Substitutions in a nanobody directed at a helix-turn-helix protein

The site considered here, on a helix-turn-helix protein from Alcaligenaceae, mixes two kinds of chemistry. Its largely helical surface interleaves hydrophobic side chains with arginines, glutamines and glutamates, so a binder has to cover the nonpolar patches without leaving polar groups buried and unpaired. All structures and binding effects described below are computed by a predictive model, and none is measured in the laboratory.

Target sequence: MAEKKKSPEKGAVAGRRTANSTPIFTGTRSPRHVRVLQALMVLRKLTREELDRVAGASNGPDVVRQLRGKGLAVPCNLLPRIDRDGRPCEVGEYSLTPADRRAIVGWLKRQMLVEAGS

Starting nanobody sequence: QVQLQESGGGLVQAGGSLRLSCAVSGISSNINDFYWYRQAPGKQRELVAIIINSSYKLYADSAKGRFTISRDNTKNTVYLQMDNLKPEDTAVYYCNAIHGDRFYWGQGTQVTVSS

The two are predicted to dock like this:
Amino acid sequence: MAEKKKSPEKGAVAGRRTANSTPIFTGTRSPRHVRVLQALMVLRKLTREELDRVAGASNGPDVVRQLRGKGLAVPCNLLPRIDRDGRPCEVGEYSLTPADRRAIVGWLKRQMLVEAGS
Amino acid sequence: QVQLQESGGGLVQAGGSLRLSCAVSGISSNINDFYWYRQAPGKQRELVAIIINSSYKLYADSAKGRFTISRDNTKNTVYLQMDNLKPEDTAVYYCNAIHGDRFYWGQGTQVTVSS
Repeated sequence: MAEKKKSPEKGAVAGRRTANSTPIFTGTRSPRHVRVLQALMVLRKLTREELDRVAGASNGPDVVRQLRGKGLAVPCNLLPRIDRDGRPCEVGEYSLTPADRRAIVGWLKRQMLVEAGS
Repeated sequence: QVQLQESGGGLVQAGGSLRLSCAVSGISSNINDFYWYRQAPGKQRELVAIIINSSYKLYADSAKGRFTISRDNTKNTVYLQMDNLKPEDTAVYYCNAIHGDRFYWGQGTQVTVSS
């Protein structure tokens, strides 16, 4: 458990990645990840409803959490809205940073080279 | 040994239309998710249109209202109808599909829109 690393004690920073080092995104084989990433590349923003539809799951934010674990940022901005019953609510909009886009483009280029060589 | 082959590109005047096709061969089952990309000279390849589960469609802002992705389930073929074409749509257009955990790319078809 406390195995890891770092110094001794399990950290007070539990719940966030330790240190500022993050994995460098090198790709994914998950069809859900790929659908979400490609949708985010074509749209500037993806609402939570769109995210769920693209992922093909009822918990699209879990797919985003997995992608963040692979080294992407995928920020979510909460925007105030009024729902259809007239009540205040917040809607999440997911996007890619420029660094995210560079990493994804690099991965897609590598996939293209593999296919062209086949 | 799945292969994707684009066709339907060509030279067209601004305001014109083209229909691109992407035919899938080398597999007997249907592919449900298709993507159209394009790459203009000197630019990075960009995603233009997506169809997921053979029905859910998404478009880049540059394509909305002008391009329509669709598929023919009987031919395992996906299409990109491009209307009201503009010179900035000039690019090589690529079909991309994901089946299982593998990516498949076509070789591309050139679209050139003259002013």

Residues are numbered sequentially along each chain, not by an antibody scheme. Each round modifies the current lead, initially the starting nanobody, and is judged against it. Substitutions always refer to the binder.

Round 1. With Y56F in CDR2, predicted binding is weaker. The tyrosine lies against target R53 and V54, whereas the variant cannot be placed with confidence. Only the hydroxyl is removed, which suggests that a polar tip suits this partly charged patch, although no hydrogen bond is assigned to it.

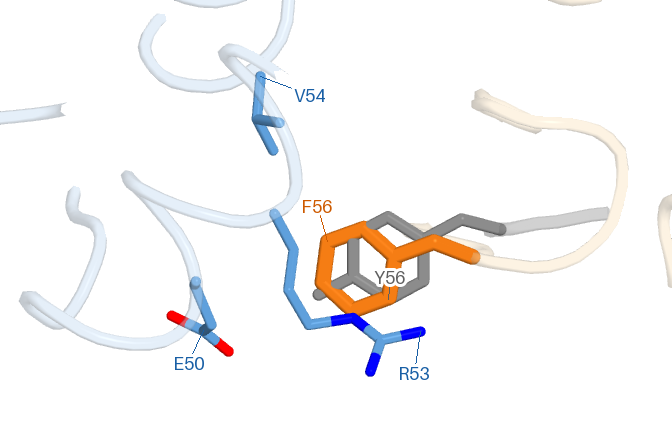
Y56F beside target E50, R53 and V54, with the old side chain gray, the new one orange and target residues blue. Only one of the repeated predictions is pictured each time, with dashes for its possible hydrogen bonds; only those that persist from model to model count as bonds in the text.

Round 2. D33N in CDR1 together with I98F in CDR3 is predicted to boost binding. Position 33 gives up its salt bridge to target R35 but stays in contact with it. At position 98, isoleucine reaches only target V34, while phenylalanine also covers R29 and P31, plausibly because a broad ring fits well against proline and the arginine chain. This round alone cannot divide the credit. Both substitutions enter the current lead.

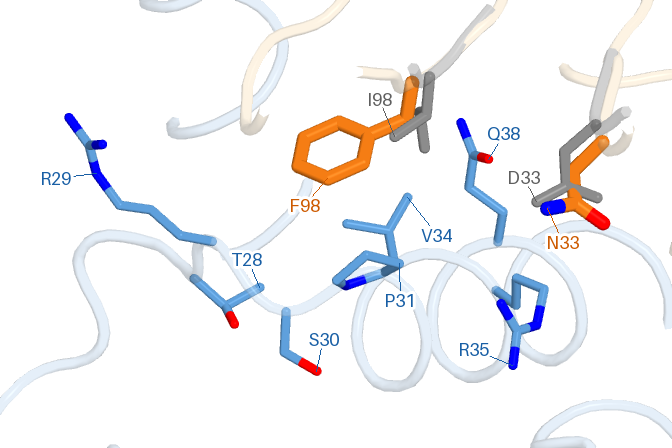
D33N and I98F with target R29, P31, V34, R35 and Q38.

Round 3. N96V in CDR3 is predicted to destabilize the complex greatly. The asparagine forms a hydrogen bond with target Q38, which valine's side chain cannot do. The variant has no reliable placement, possibly because the Q38 amide loses a partner within the interface.

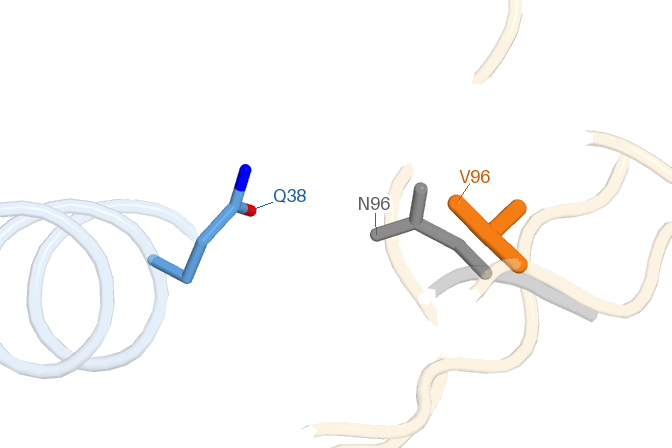
N96V next to target Q38.

Round 4. For Y56R, the predicted effect is strongly negative. The ring that rests on target R53 and V54 becomes a flexible, positively charged chain, and the binding geometry turns uncertain. Loss of the flat surface and repulsion from R53 may both contribute.

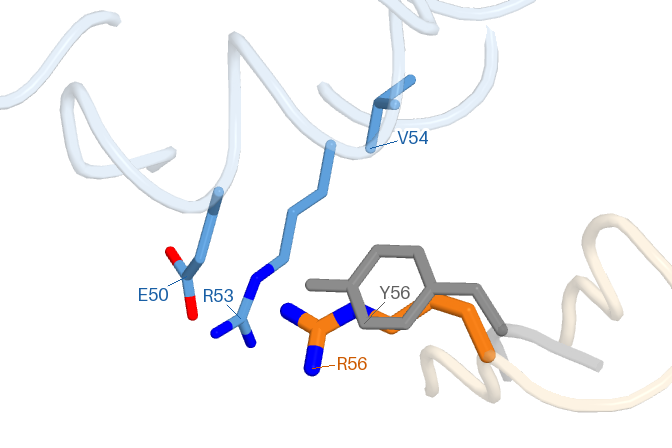
Y56R near target E50, R53 and V54.

Round 5. I52R in CDR2 is predicted to diminish binding sharply. Isoleucine offers a compact nonpolar surface to target R35 and V54. Arginine would bring bulk and like charge close to R35, a likely difficulty, though the model settles on no arrangement that could confirm it.

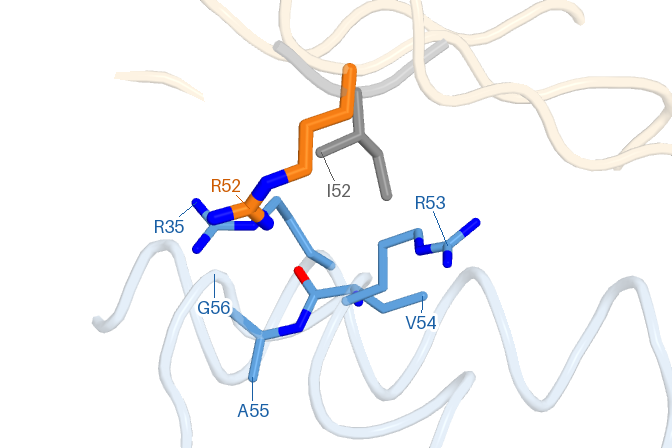
I52R, with the variant laid onto the earlier design's pose, near target R35, R53 and V54.

Round 6. When Y56W is combined with F98V, predicted binding is much weaker. The residue facing target R53 and V54 grows, while the one spanning target R29, P31 and V34 shrinks. No dependable complex emerges, and either change could be responsible.

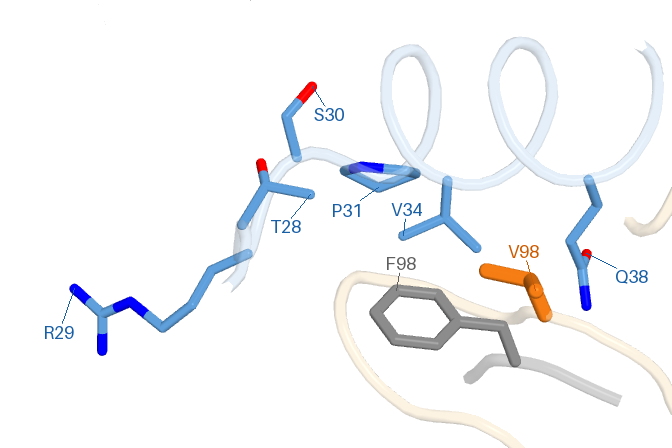
F98V, one of the paired substitutions, near target R29, P31 and V34.

Round 7. F98M has a large negative predicted effect. Methionine remains hydrophobic but replaces the rigid ring over target R29, P31 and V34 with a flexible chain, and the docking becomes uncertain. Hydrophobicity alone appears insufficient here.

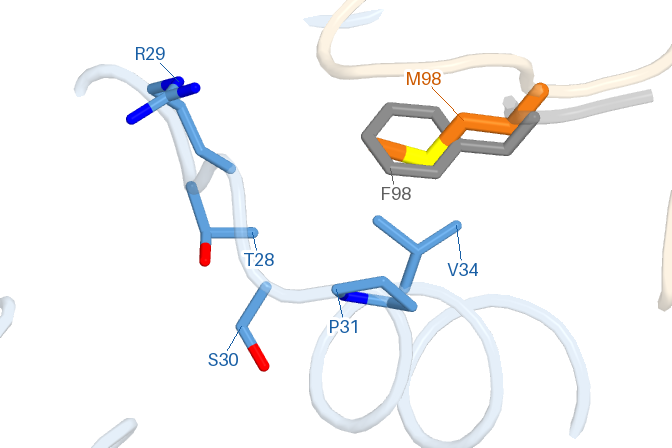
F98M facing target R29, P31 and V34.

Round 8. Y56S with R102K in CDR3 is predicted to destabilize the complex severely. Serine keeps a hydroxyl but lacks the ring that meets target R53 and V54. Lysine keeps the charge of an arginine that only grazes target E115. The lost ring seems the likelier cause, but the substitutions are not separated and the variant's position is unresolved.

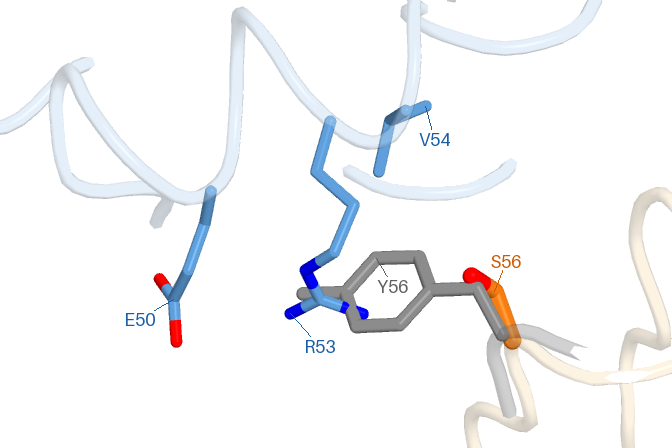
Y56S, one of the paired substitutions, beside target E50, R53 and V54.

Round 9. After I50H in CDR2, predicted binding is far weaker. Isoleucine sits against target Q38, A39 and V42, a mostly nonpolar stretch of helix. A flat, polar imidazole probably matches this surface poorly, and the model finds no convincing fit.

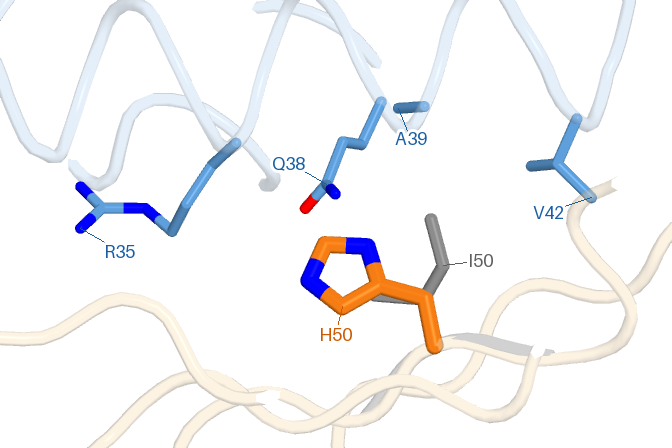
I50H, with the variant laid onto the earlier design's pose, near target Q38, A39 and V42.

Round 10. F98L is predicted to diminish binding greatly. Leucine is shorter than phenylalanine and not planar, so it may be unable to span target R29, P31 and V34. Its own contacts are unknown because the modelled complex is unreliable.

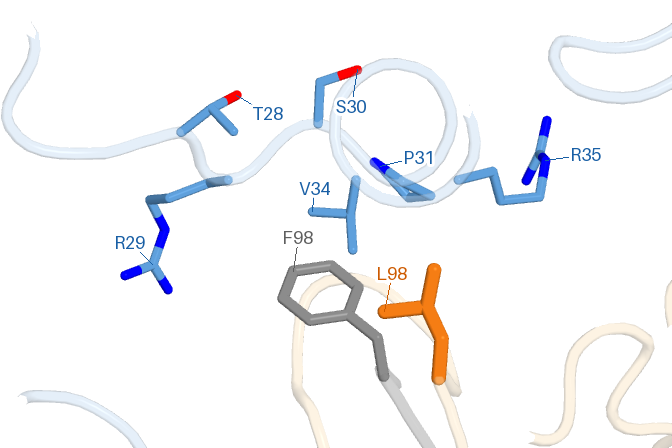
F98L near target R29, P31 and V34.

Round 11. The predicted effect of F98I is strongly negative. This restores the starting isoleucine, which originally reached only target V34, and the variant is not confidently positioned. Because it differs from the starting nanobody only by D33N, the result points to phenylalanine as the main source of the gain in round 2.

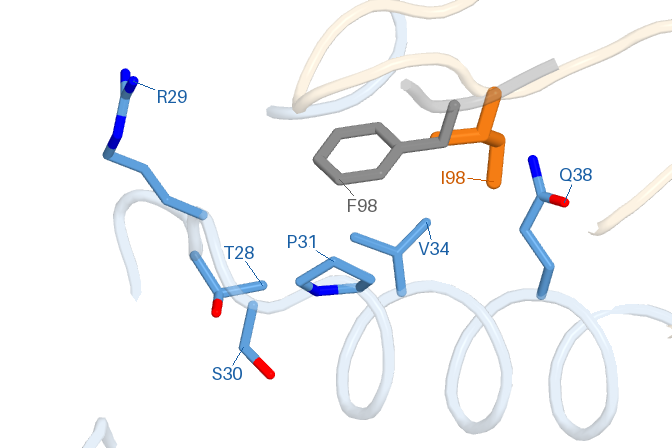
F98I near target R29, P31 and V34.

Round 12. Y56H makes predicted binding much weaker. Histidine offers target R53 and V54 a smaller, more polar ring than tyrosine, and no trustworthy geometry results. Taken with the other variants at this position, this suggests that tyrosine's ring size and hydroxyl matter together.

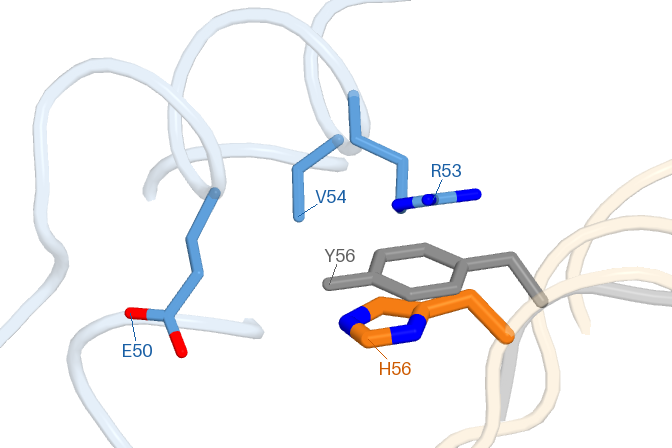
Y56H beside target E50, R53 and V54.

Round 13. Y35T in CDR1 makes predicted binding much stronger. Tyrosine presses against target Q38, whereas threonine only brushes it, so added contact at this position does not explain the gain. One possibility is that the smaller side chain relieves crowding and lets neighboring binder residues settle around Q38. T35 joins the current lead.

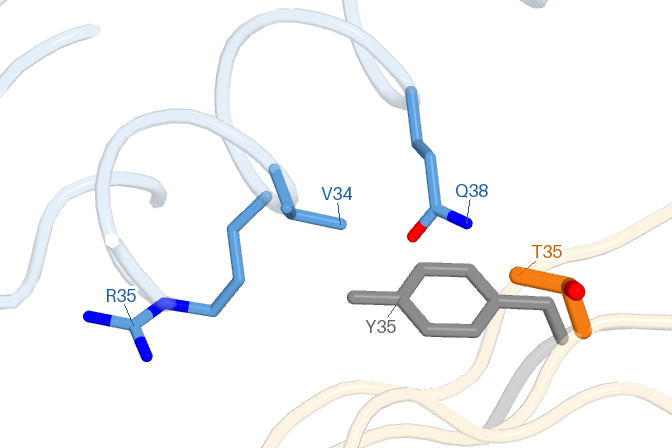
Y35T with target V34, R35 and Q38.

Round 14. F103Y in CDR3 is predicted to destabilize the complex greatly. Phenylalanine nestles among target V34, W107, L108 and Q111. An added hydroxyl may be cramped or unpaired in this largely hydrophobic setting, though the variant's placement is too uncertain to show it.

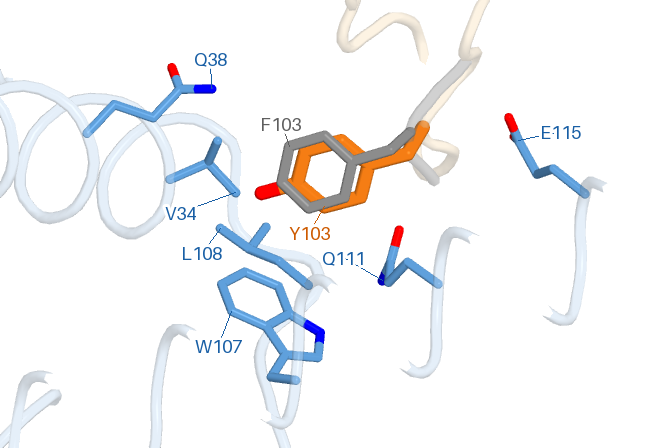
F103Y among target V34, W107, L108 and Q111.

Round 15. For R102W, the predicted effect is negative. Arginine makes marginal contact with target E115, while tryptophan lies against K6 and S7 near the target's N-terminus. These new contacts apparently do not make up for removing a positive charge near the glutamate.

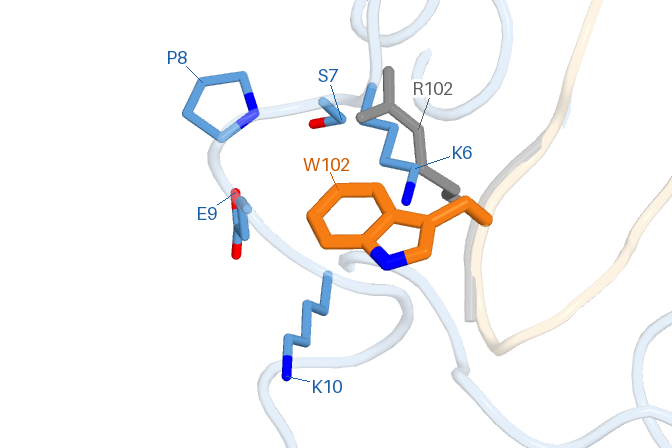
R102W, with the old binder laid onto the new pose, near target K6, S7 and P8.

Round 16. N33H is predicted to stabilize the complex. In the current lead, asparagine touches target R35 and forms a hydrogen bond with Q38, and histidine keeps both interactions. The gains appear elsewhere: binder I50 regains contact with target A39, and binder F98 reaches target W107. The ring may therefore seat the whole interface more snugly. H33 is carried forward.

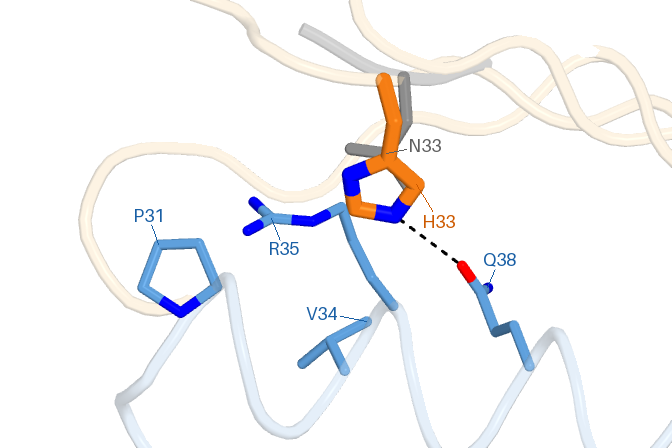
N33H with target P31, V34, R35 and Q38.

Round 17. With N32D and T35Y, both in CDR1, predicted binding is far weaker. Binder N32 lies along target R35 and forms a hydrogen bond with it, while T35 leaves room beside target Q38. The variant lacks a credible placement. Renewed crowding by tyrosine would agree with round 13, but the aspartate may also contribute.

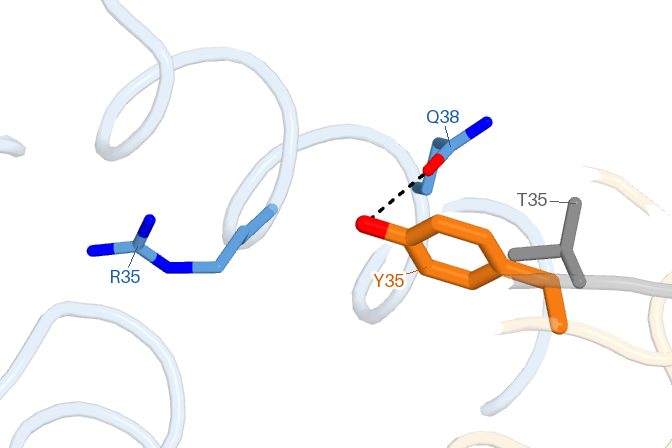
T35Y, one of the paired substitutions, near target R35 and Q38.

Round 18. N32D combined with Y56R is predicted to diminish binding sharply. Binder D32 forms a salt bridge with target R35 and touches P31. Binder R56 stays against target R53 and forms a hydrogen bond to its backbone, but loses V54. Elsewhere, binder L58 gains target V54 and binder F103 gains Q38, while binder N96 loses its hydrogen bond to Q38 and binder F98 leaves R29 and W107. The new polar bonds seem to come at the expense of the CDR3 fit. Y56R is also unfavorable alone in round 4, so the effect of N32D remains unknown.

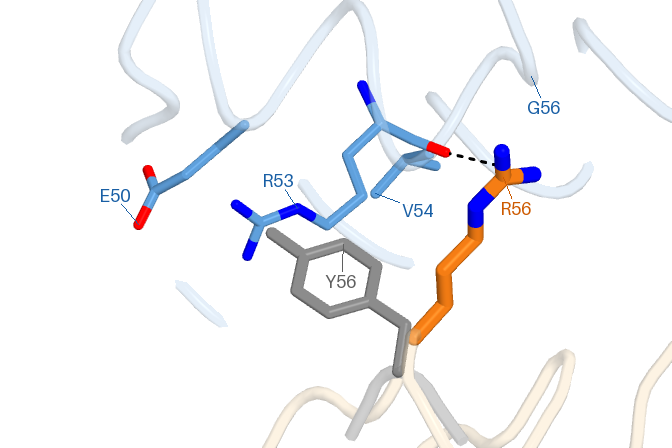
Y56R, one of the paired substitutions, near target E50, R53, V54 and G56.

The best design overall is the lead from round 16, which differs from the starting nanobody by D33H, Y35T and I98F. Its predicted binding is far stronger than that of the start, and its interface is modelled with confidence.

Final nanobody sequence: QVQLQESGGGLVQAGGSLRLSCAVSGISSNINHFTWYRQAPGKQRELVAIIINSSYKLYADSAKGRFTISRDNTKNTVYLQMDNLKPEDTAVYYCNAFHGDRFYWGQGTQVTVSS

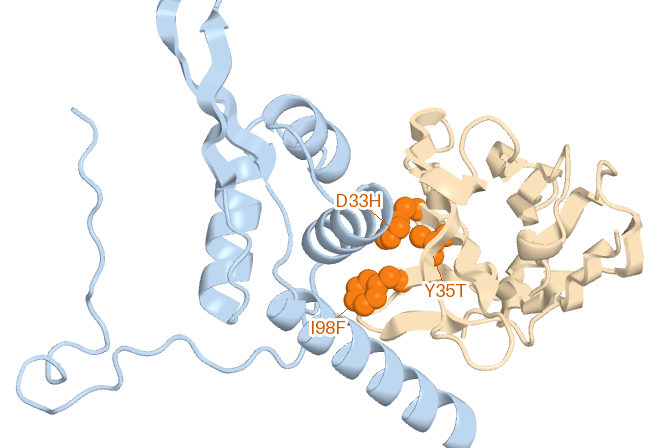
The whole final complex, with the target pale blue, the binder pale orange and the side chains that differ from the start as orange spheres.

Against this target, the predictions favor closely fitted rings and nonpolar side chains arranged around a polar center at target Q38. In the binder, phenylalanine suits position 98, over target R29, P31, V34 and W107, and position 103, among target V34, W107, L108 and Q111. Tyrosine is preferred at 56, against target R53 and V54, and isoleucine at 50 and 52 along the helices. Target Q38 takes hydrogen bonds from binder H33, Y37 and N96, and a small residue such as threonine is favored beside it at binder position 35.

Binder R102 forms a salt bridge with target E115 in the final model, and binder N32 forms a hydrogen bond with target R35. The D101 salt bridge to target R29 and the contacts of binder R45, L47, L58 and W105 are present but untested. The predictions disfavor nonaromatic residues at binder position 98, an added hydroxyl at 103, histidine at 50, arginine at 52, valine at 96, tryptophan at 102, tyrosine at 35 and every replacement tried at 56. They also caution against counting on a new salt bridge or hydrogen bond when the surrounding fit is disturbed.